User: What surface does this minibinder cover on its target, a DUF4157 domain-containing protein from unclassified Chloroflexota?

Target: MRVIRYCGRERLPGGERIWRRLALRAGFAGTLCVFGYGVGGRPGGEQRKAERTGELGGIGLADYEPGLIRVWLPCACQAADLDPDQLAAEGSDPLSSFAHELGHHVQHRRRGAYWNEAVAERYGRLLLRELS

Starting binder: MSALAEEVVAIIRDPSLSEDEKMAALGDLIDRMTLADLLEVARAISGDPEYPDDAEDQYRFHVRVFREEGASEEEARRNARGDVIAFLVAALDQ

Here is the predicted structure of the unmutated complex.
Amino acid sequence: MRVIRYCGRERLPGGERIWRRLALRAGFAGTLCVFGYGVGGRPGGEQRKAERTGELGGIGLADYEPGLIRVWLPCACQAADLDPDQLAAEGSDPLSSFAHELGHHVQHRRRGAYWNEAVAERYGRLLLRELS
Amino acid sequence: MSALAEEVVAIIRDPSLSEDEKMAALGDLIDRMTLADLLEVARAISGDPEYPDDAEDQYRFHVRVFREEGASEEEARRNARGDVIAFLVAALDQ
């Protein structure tokens, strides 16, 4: 897995090693892009969309395309205009969001389609089990 | 390294075969592989003595997914070997 940081100061919670282990467990060899909150108008718009639809695990803290996962997380370089307490209270933690997007990768490899959020969430939960 | 693992490695490394052609050629070999064969292939392809632990972790995850989706233990193990091999094939075709 290639990791690209938007400003270079983004830090992966729990350490990059855990994120790489999850990616290897899921069989994901693509790219992880890491952003601070507010880059490209996220997570604000995507989080409100998830709240309106009632979807779990479909919130705007991450997204998936074949070969590409993007994650938005707290970073001092981008977070100046955000309400970090509201985002922290309403969002999934970044590692769980990443596992959900890896669940889309697992879904894609098994089923050819990858957009079922309930299936992605189930695979993401399985990926997080026995993580040591 | 086992003769089976050597044959699998040779197919994965064959630059004349597409990813799909490699997977088609590997089908019967994947059916006959043991976990030990799979880990030998992972070591050879990665060149990393620690990677077999990651390959086994990936294998066990996929076994768990297939079992929860209703596959028998034998089917789950075969399909999980196939998934790890497909990952190794895809990682080299870049």

Reply: It covers an arginine-rich surface with nonpolar patches, formed by target helices and the loop around G27 and A29. On binder helix 4, F61 lies against target R25, V106, L126 and L127, while D57 and E69 pair with target arginines. F87, on binder helix 5, meets the loop. All structures and effects on binding discussed here are computed rather than measured.

User: Taking this binder as the parent sequence, what does D57Y/F87T do?

Reply: The pair is predicted to be harmful. Binder D57 forms a salt bridge with target R25, and F87 rests on target G27 and A29. The variant removes both the charge and the loop-facing ring, but it has no reliable modelled placement, and neither swap can be blamed alone.

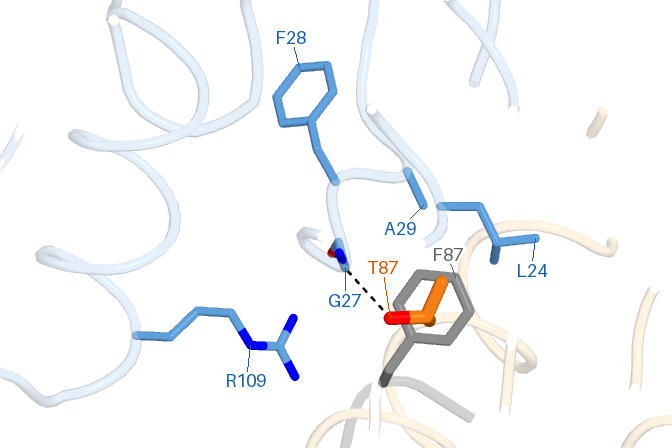
F87T is shown near target L24, G27, F28 and A29, with the old side chain gray, the new one orange and target residues blue. Dashes in these pictures mark polar contacts in a single prediction; a bond that most other predictions lack is treated as absent in the text.

User: What about D83E/F87N?

Reply: This is predicted to be strongly deleterious. Binder D83, on helix 5, has no consistent target contact here, whereas F87 covers the loop. Trading that ring for a small polar amide is a plausible cause, though the new contacts are too uncertain to read.

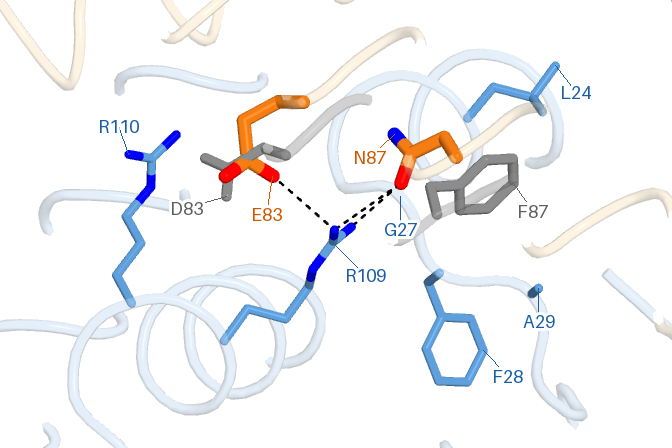
D83E/F87N is shown with target G27, A29, R109 and R110.

User: And Q58L/F66Y?

Reply: It is predicted to be severely damaging. In the parent sequence, these helix 4 residues lie against target R25 and R110, respectively. The variant finds no convincing arrangement on the target, so contacts cannot explain the loss.

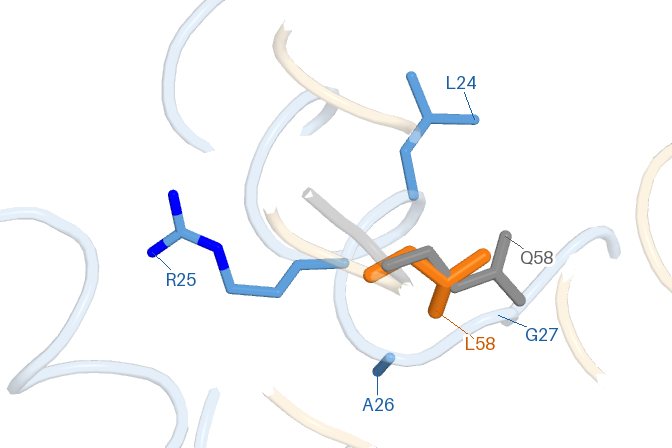
Q58L is shown beside target L24, R25, A26 and G27.

User: How does F66Y/E69D fare?

Reply: It is predicted to be beneficial and becomes the parent sequence. Binder Y66 leans on target R110 as F66 does. D69 keeps the glutamate's salt bridges to target R111 and R122 and its hydrogen bond to Y123, and adds a bridge to R110. Elsewhere, binder Q58 gains a hydrogen bond to the backbone of target L24, and binder E68 pairs with target R122. The shorter acid may fit this arginine cluster better, although the credit belongs to the pair.

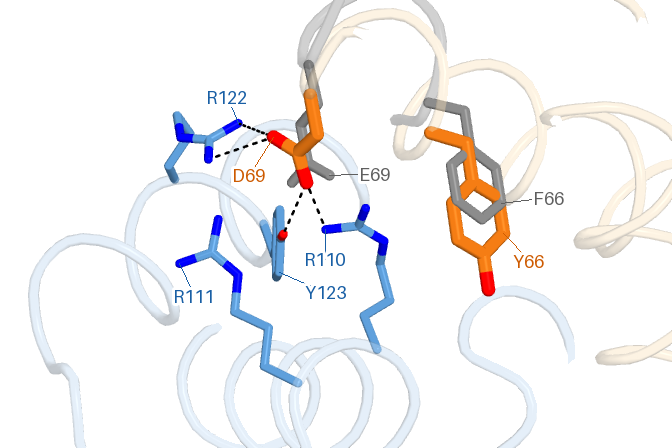
F66Y/E69D is shown with target R110, R111, R122 and Y123.

User: What happens with Q58L/Q94N?

Reply: A harmful effect is predicted. Binder L58 touches target R25 and G27 but cannot make the glutamine's hydrogen bond to L24. At the binder's end, Q94 bonds to the backbone of target A29, which the shorter N94 only grazes. Either loss may matter, despite a new bond from binder H62 to the backbone of target A26.

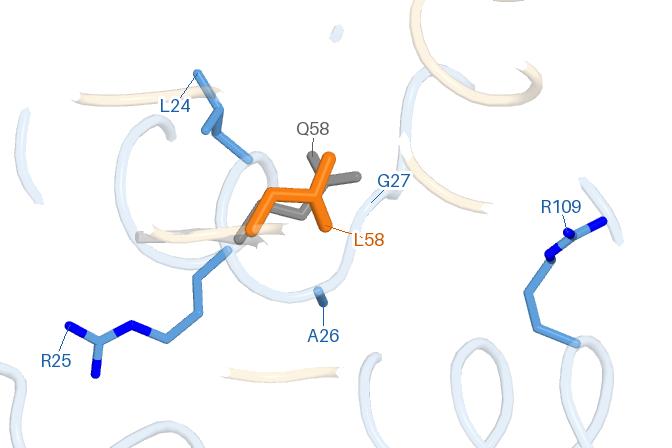
Q58L is shown among target L24, R25, A26 and G27.

User: And D54N/D83R?

Reply: The variant is predicted to be deleterious. In this parent sequence, binder D54 and D83 form salt bridges with target R21 and R109, respectively. N54 stays against target L24 but loses its bridge. R83 bonds to the backbone of R109 while bringing like charges together. Removing acids probably suits this basic surface poorly.

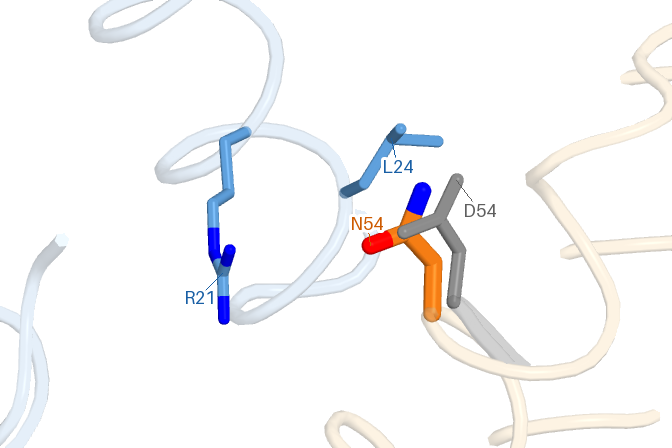
D54N is shown beside target R21 and L24.

User: What does A90E do?

Reply: This swap is predicted to be helpful, and it joins the parent sequence. Binder A90, on helix 5, makes no lasting target contact, while the longer glutamate reaches target A29. Extra coverage of the loop may explain the gain. Negative charge could also suit the basic target, though no new salt bridge appears.

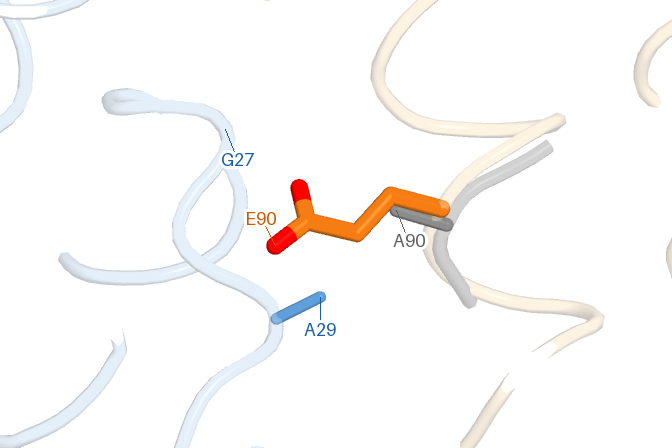
A90E is shown with target G27 and A29.

User: What about Q58L by itself?

Reply: Alone, it is predicted to be very harmful. Binder L58 again touches target R25 and G27 and gives up the backbone bond to L24. Binder H62 gains contacts with target A26 and V106, apparently without compensating. The site seems to favor an amide, which can donate hydrogen bonds to nearby backbone, over a hydrocarbon.

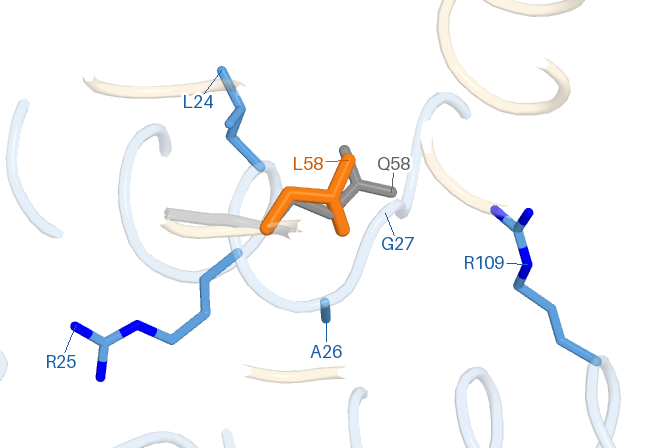
Q58L is shown near target L24, R25, G27 and R109.

User: And Q58D/D83Q?

Reply: Together they are predicted to be highly damaging. In the parent sequence, binder Q58 bonds to target L24, and binder D83 has a backbone hydrogen bond with target R109. Aspartate is shorter than glutamine and lacks its donor group, which may matter, but the variant yields no trustworthy complex to inspect.

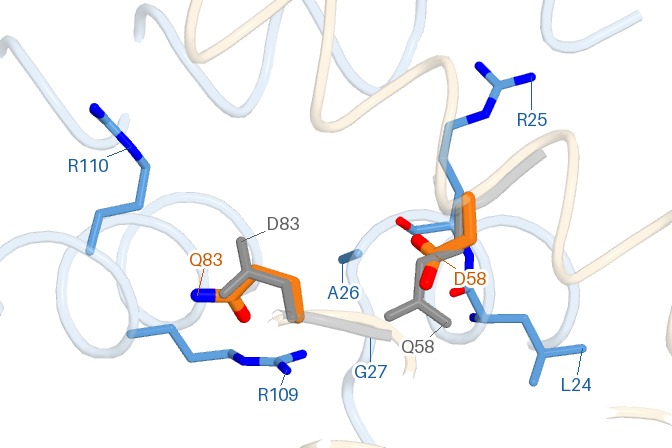
Q58D/D83Q is laid onto the parent sequence's pose near target L24, R25, R109 and R110.

User: How about E56N/Q58L?

Reply: The prediction is strongly deleterious. Binder position 56 has no stable target contact with either side chain. L58 again exchanges the bond to target L24 for contact with G27, while binder H62 engages target R25, A26 and V106. Since Q58L alone fares similarly, it is probably enough to explain this result.

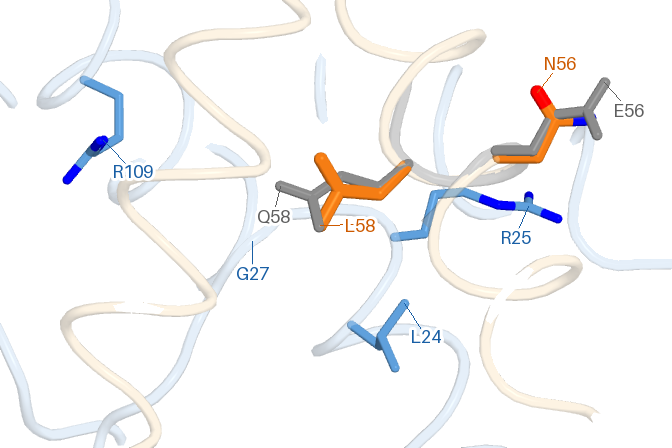
E56N/Q58L is shown with target L24, R25, G27 and R109.

User: What does F61Q do?

Reply: It is predicted to be severely harmful. Binder F61 sits among target R25, V106, L126 and L127, and with glutamine the binder cannot be placed reliably. A polar amide is probably costly to bury in this largely hydrophobic patch.

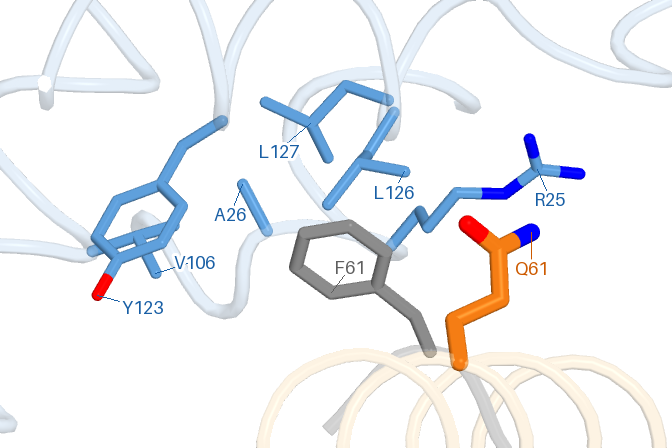
F61Q is laid onto the parent sequence's pose among target R25, V106, L126 and L127.

User: And Y66F/F87M?

Reply: This variant is predicted to be very damaging. Binder Y66 rests on target R110, and F87 now spans target L24, G27, F28 and A29. The swaps remove a hydroxyl and exchange a rigid ring for a flexible chain. No dependable complex emerges, and their effects cannot be separated.

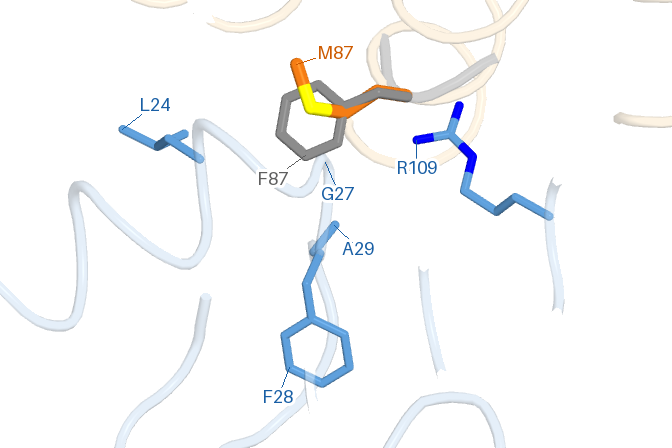
F87M is laid onto the parent sequence's pose beside target L24, G27, F28 and A29.

User: What happens with V65E?

Reply: A strongly deleterious effect is predicted. Binder E65 touches target R110 and Y123 just as valine does, but gains no salt bridge, and binder Q58 loses its bond to target L24. The likely cost is an unpaired charge in a packing position, even with arginines nearby.

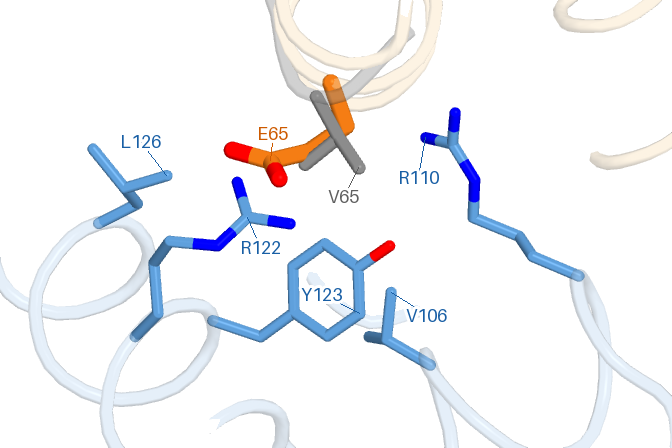
V65E is shown with target V106, R110, Y123 and L126.

User: And D54M/F87V?

Reply: These swaps are predicted to be highly harmful. Binder M54 keeps the contact with target L24, but V87 retains only G27 from the ring's target footprint. Binder Y51 gains contact with target L24, while binder Q58 loses its bond there and binder E68 leaves target L126. Reduced loop coverage plausibly contributes.

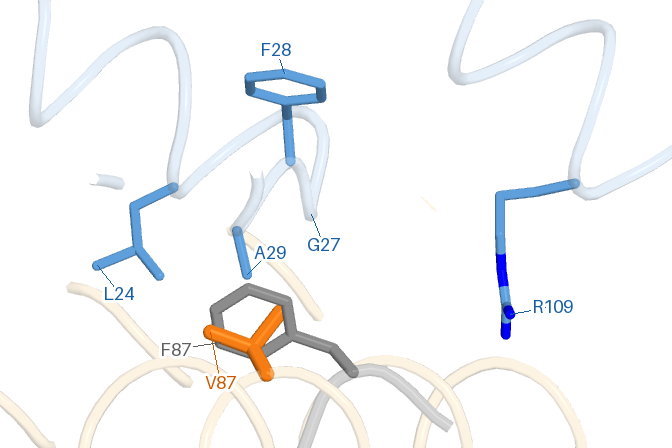
F87V is shown near target L24, G27, F28 and A29.

User: What about F87I?

Reply: It is predicted to be damaging. Binder I87 touches target G27 and R109 but gives up L24, F28 and A29, while binder V65 picks up target V106. This single swap suggests that hydrophobicity is insufficient here, and that a broad, flat ring fits the loop better.

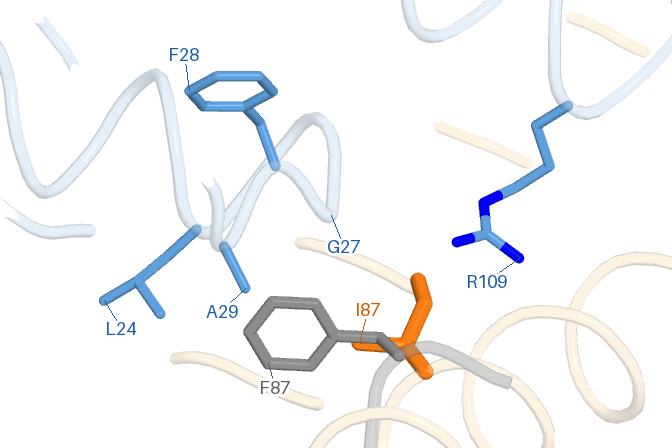
F87I is shown with target L24, G27, F28, A29 and R109.

User: How does F61V/H62Q fare?

Reply: The pair is predicted to be advantageous and enters the parent sequence. Binder V61 keeps target R25 and L127 but gives up V106 and L126. Binder H62 only brushes target R25, A26 and R109, whereas Q62 hydrogen-bonds to the R25 backbone. Binder Y51 and Q58 settle against target L24, though Q58 loses its hydrogen bond, and binder R64 meets target L126. A smaller nonpolar residue beside a new donor may let the helix reseat, but neither swap is isolated.

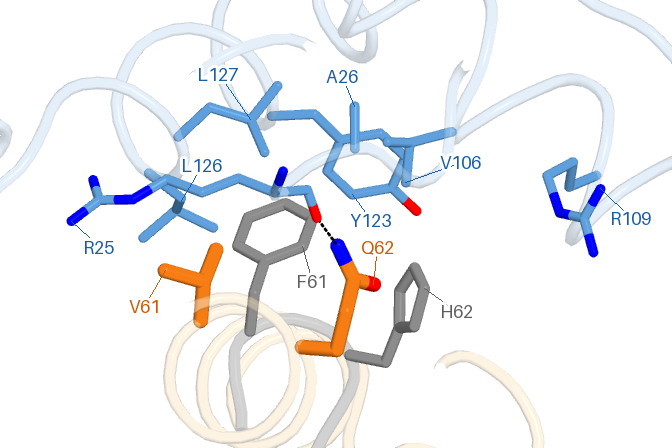
F61V/H62Q is shown with target R25, A26, V106, L126 and L127.

User: And F87I/E90K?

Reply: That combination is predicted to be severely deleterious. Binder F87 covers target L24, G27 and A29, and binder E90 also touches A29. The variant's placement is unresolved. Lysine may compound the loss of the ring by adding positive charge near a basic target.

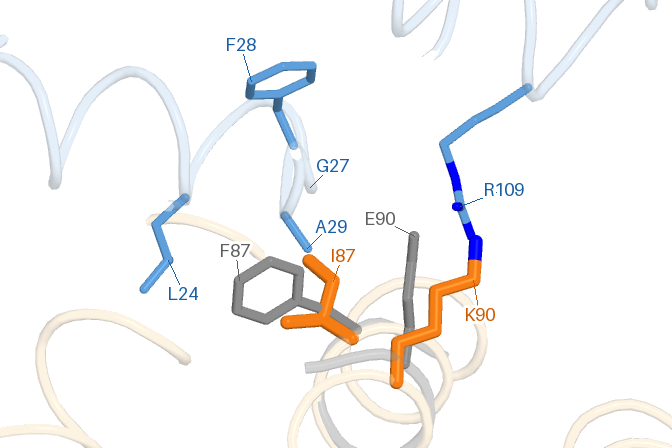
F87I/E90K is laid onto the parent sequence's pose near target L24, G27, A29 and R109.

User: Which design comes out best, and what does this target want?

Reply: The best carries F61V/H62Q/F66Y/E69D/A90E. It is predicted to bind far better than the start, with a confidently modelled interface.

Its sequence is: MSALAEEVVAIIRDPSLSEDEKMAALGDLIDRMTLADLLEVARAISGDPEYPDDAEDQYRVQVRVYREDGASEEEARRNARGDVIAFLVEALDQ

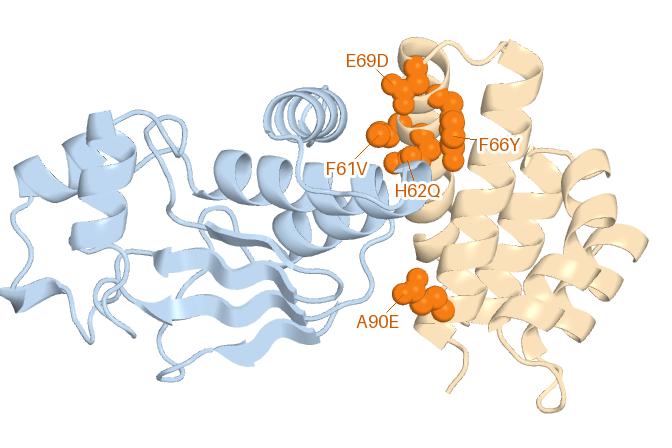
The final complex is shown with the target pale blue, the binder pale orange and side chains that differ from the start as orange spheres.

The predictions favor a binder whose helix 4 combines nonpolar packing with well-placed acids. Binder V61 and V65 cover the patch around target Y123, L126 and L127. Binder D57 pairs with target R25, and binder D69 with target R110, R111 and R122, with binder Y66 alongside. Glutamines at binder positions 58 and 62 suit the stretch around target L24 and R25. The gains from V61 with Q62, and from Y66 with D69, are supported only as pairs. On binder helix 5, the predictions favor phenylalanine at 87 and glutamate at 90 to cover the target loop.

They disfavor glutamine at binder position 61, glutamate at 65, leucine at 58 and every nonaromatic replacement tried at 87. Paired swaps also caution against positive charge at 83 or 90.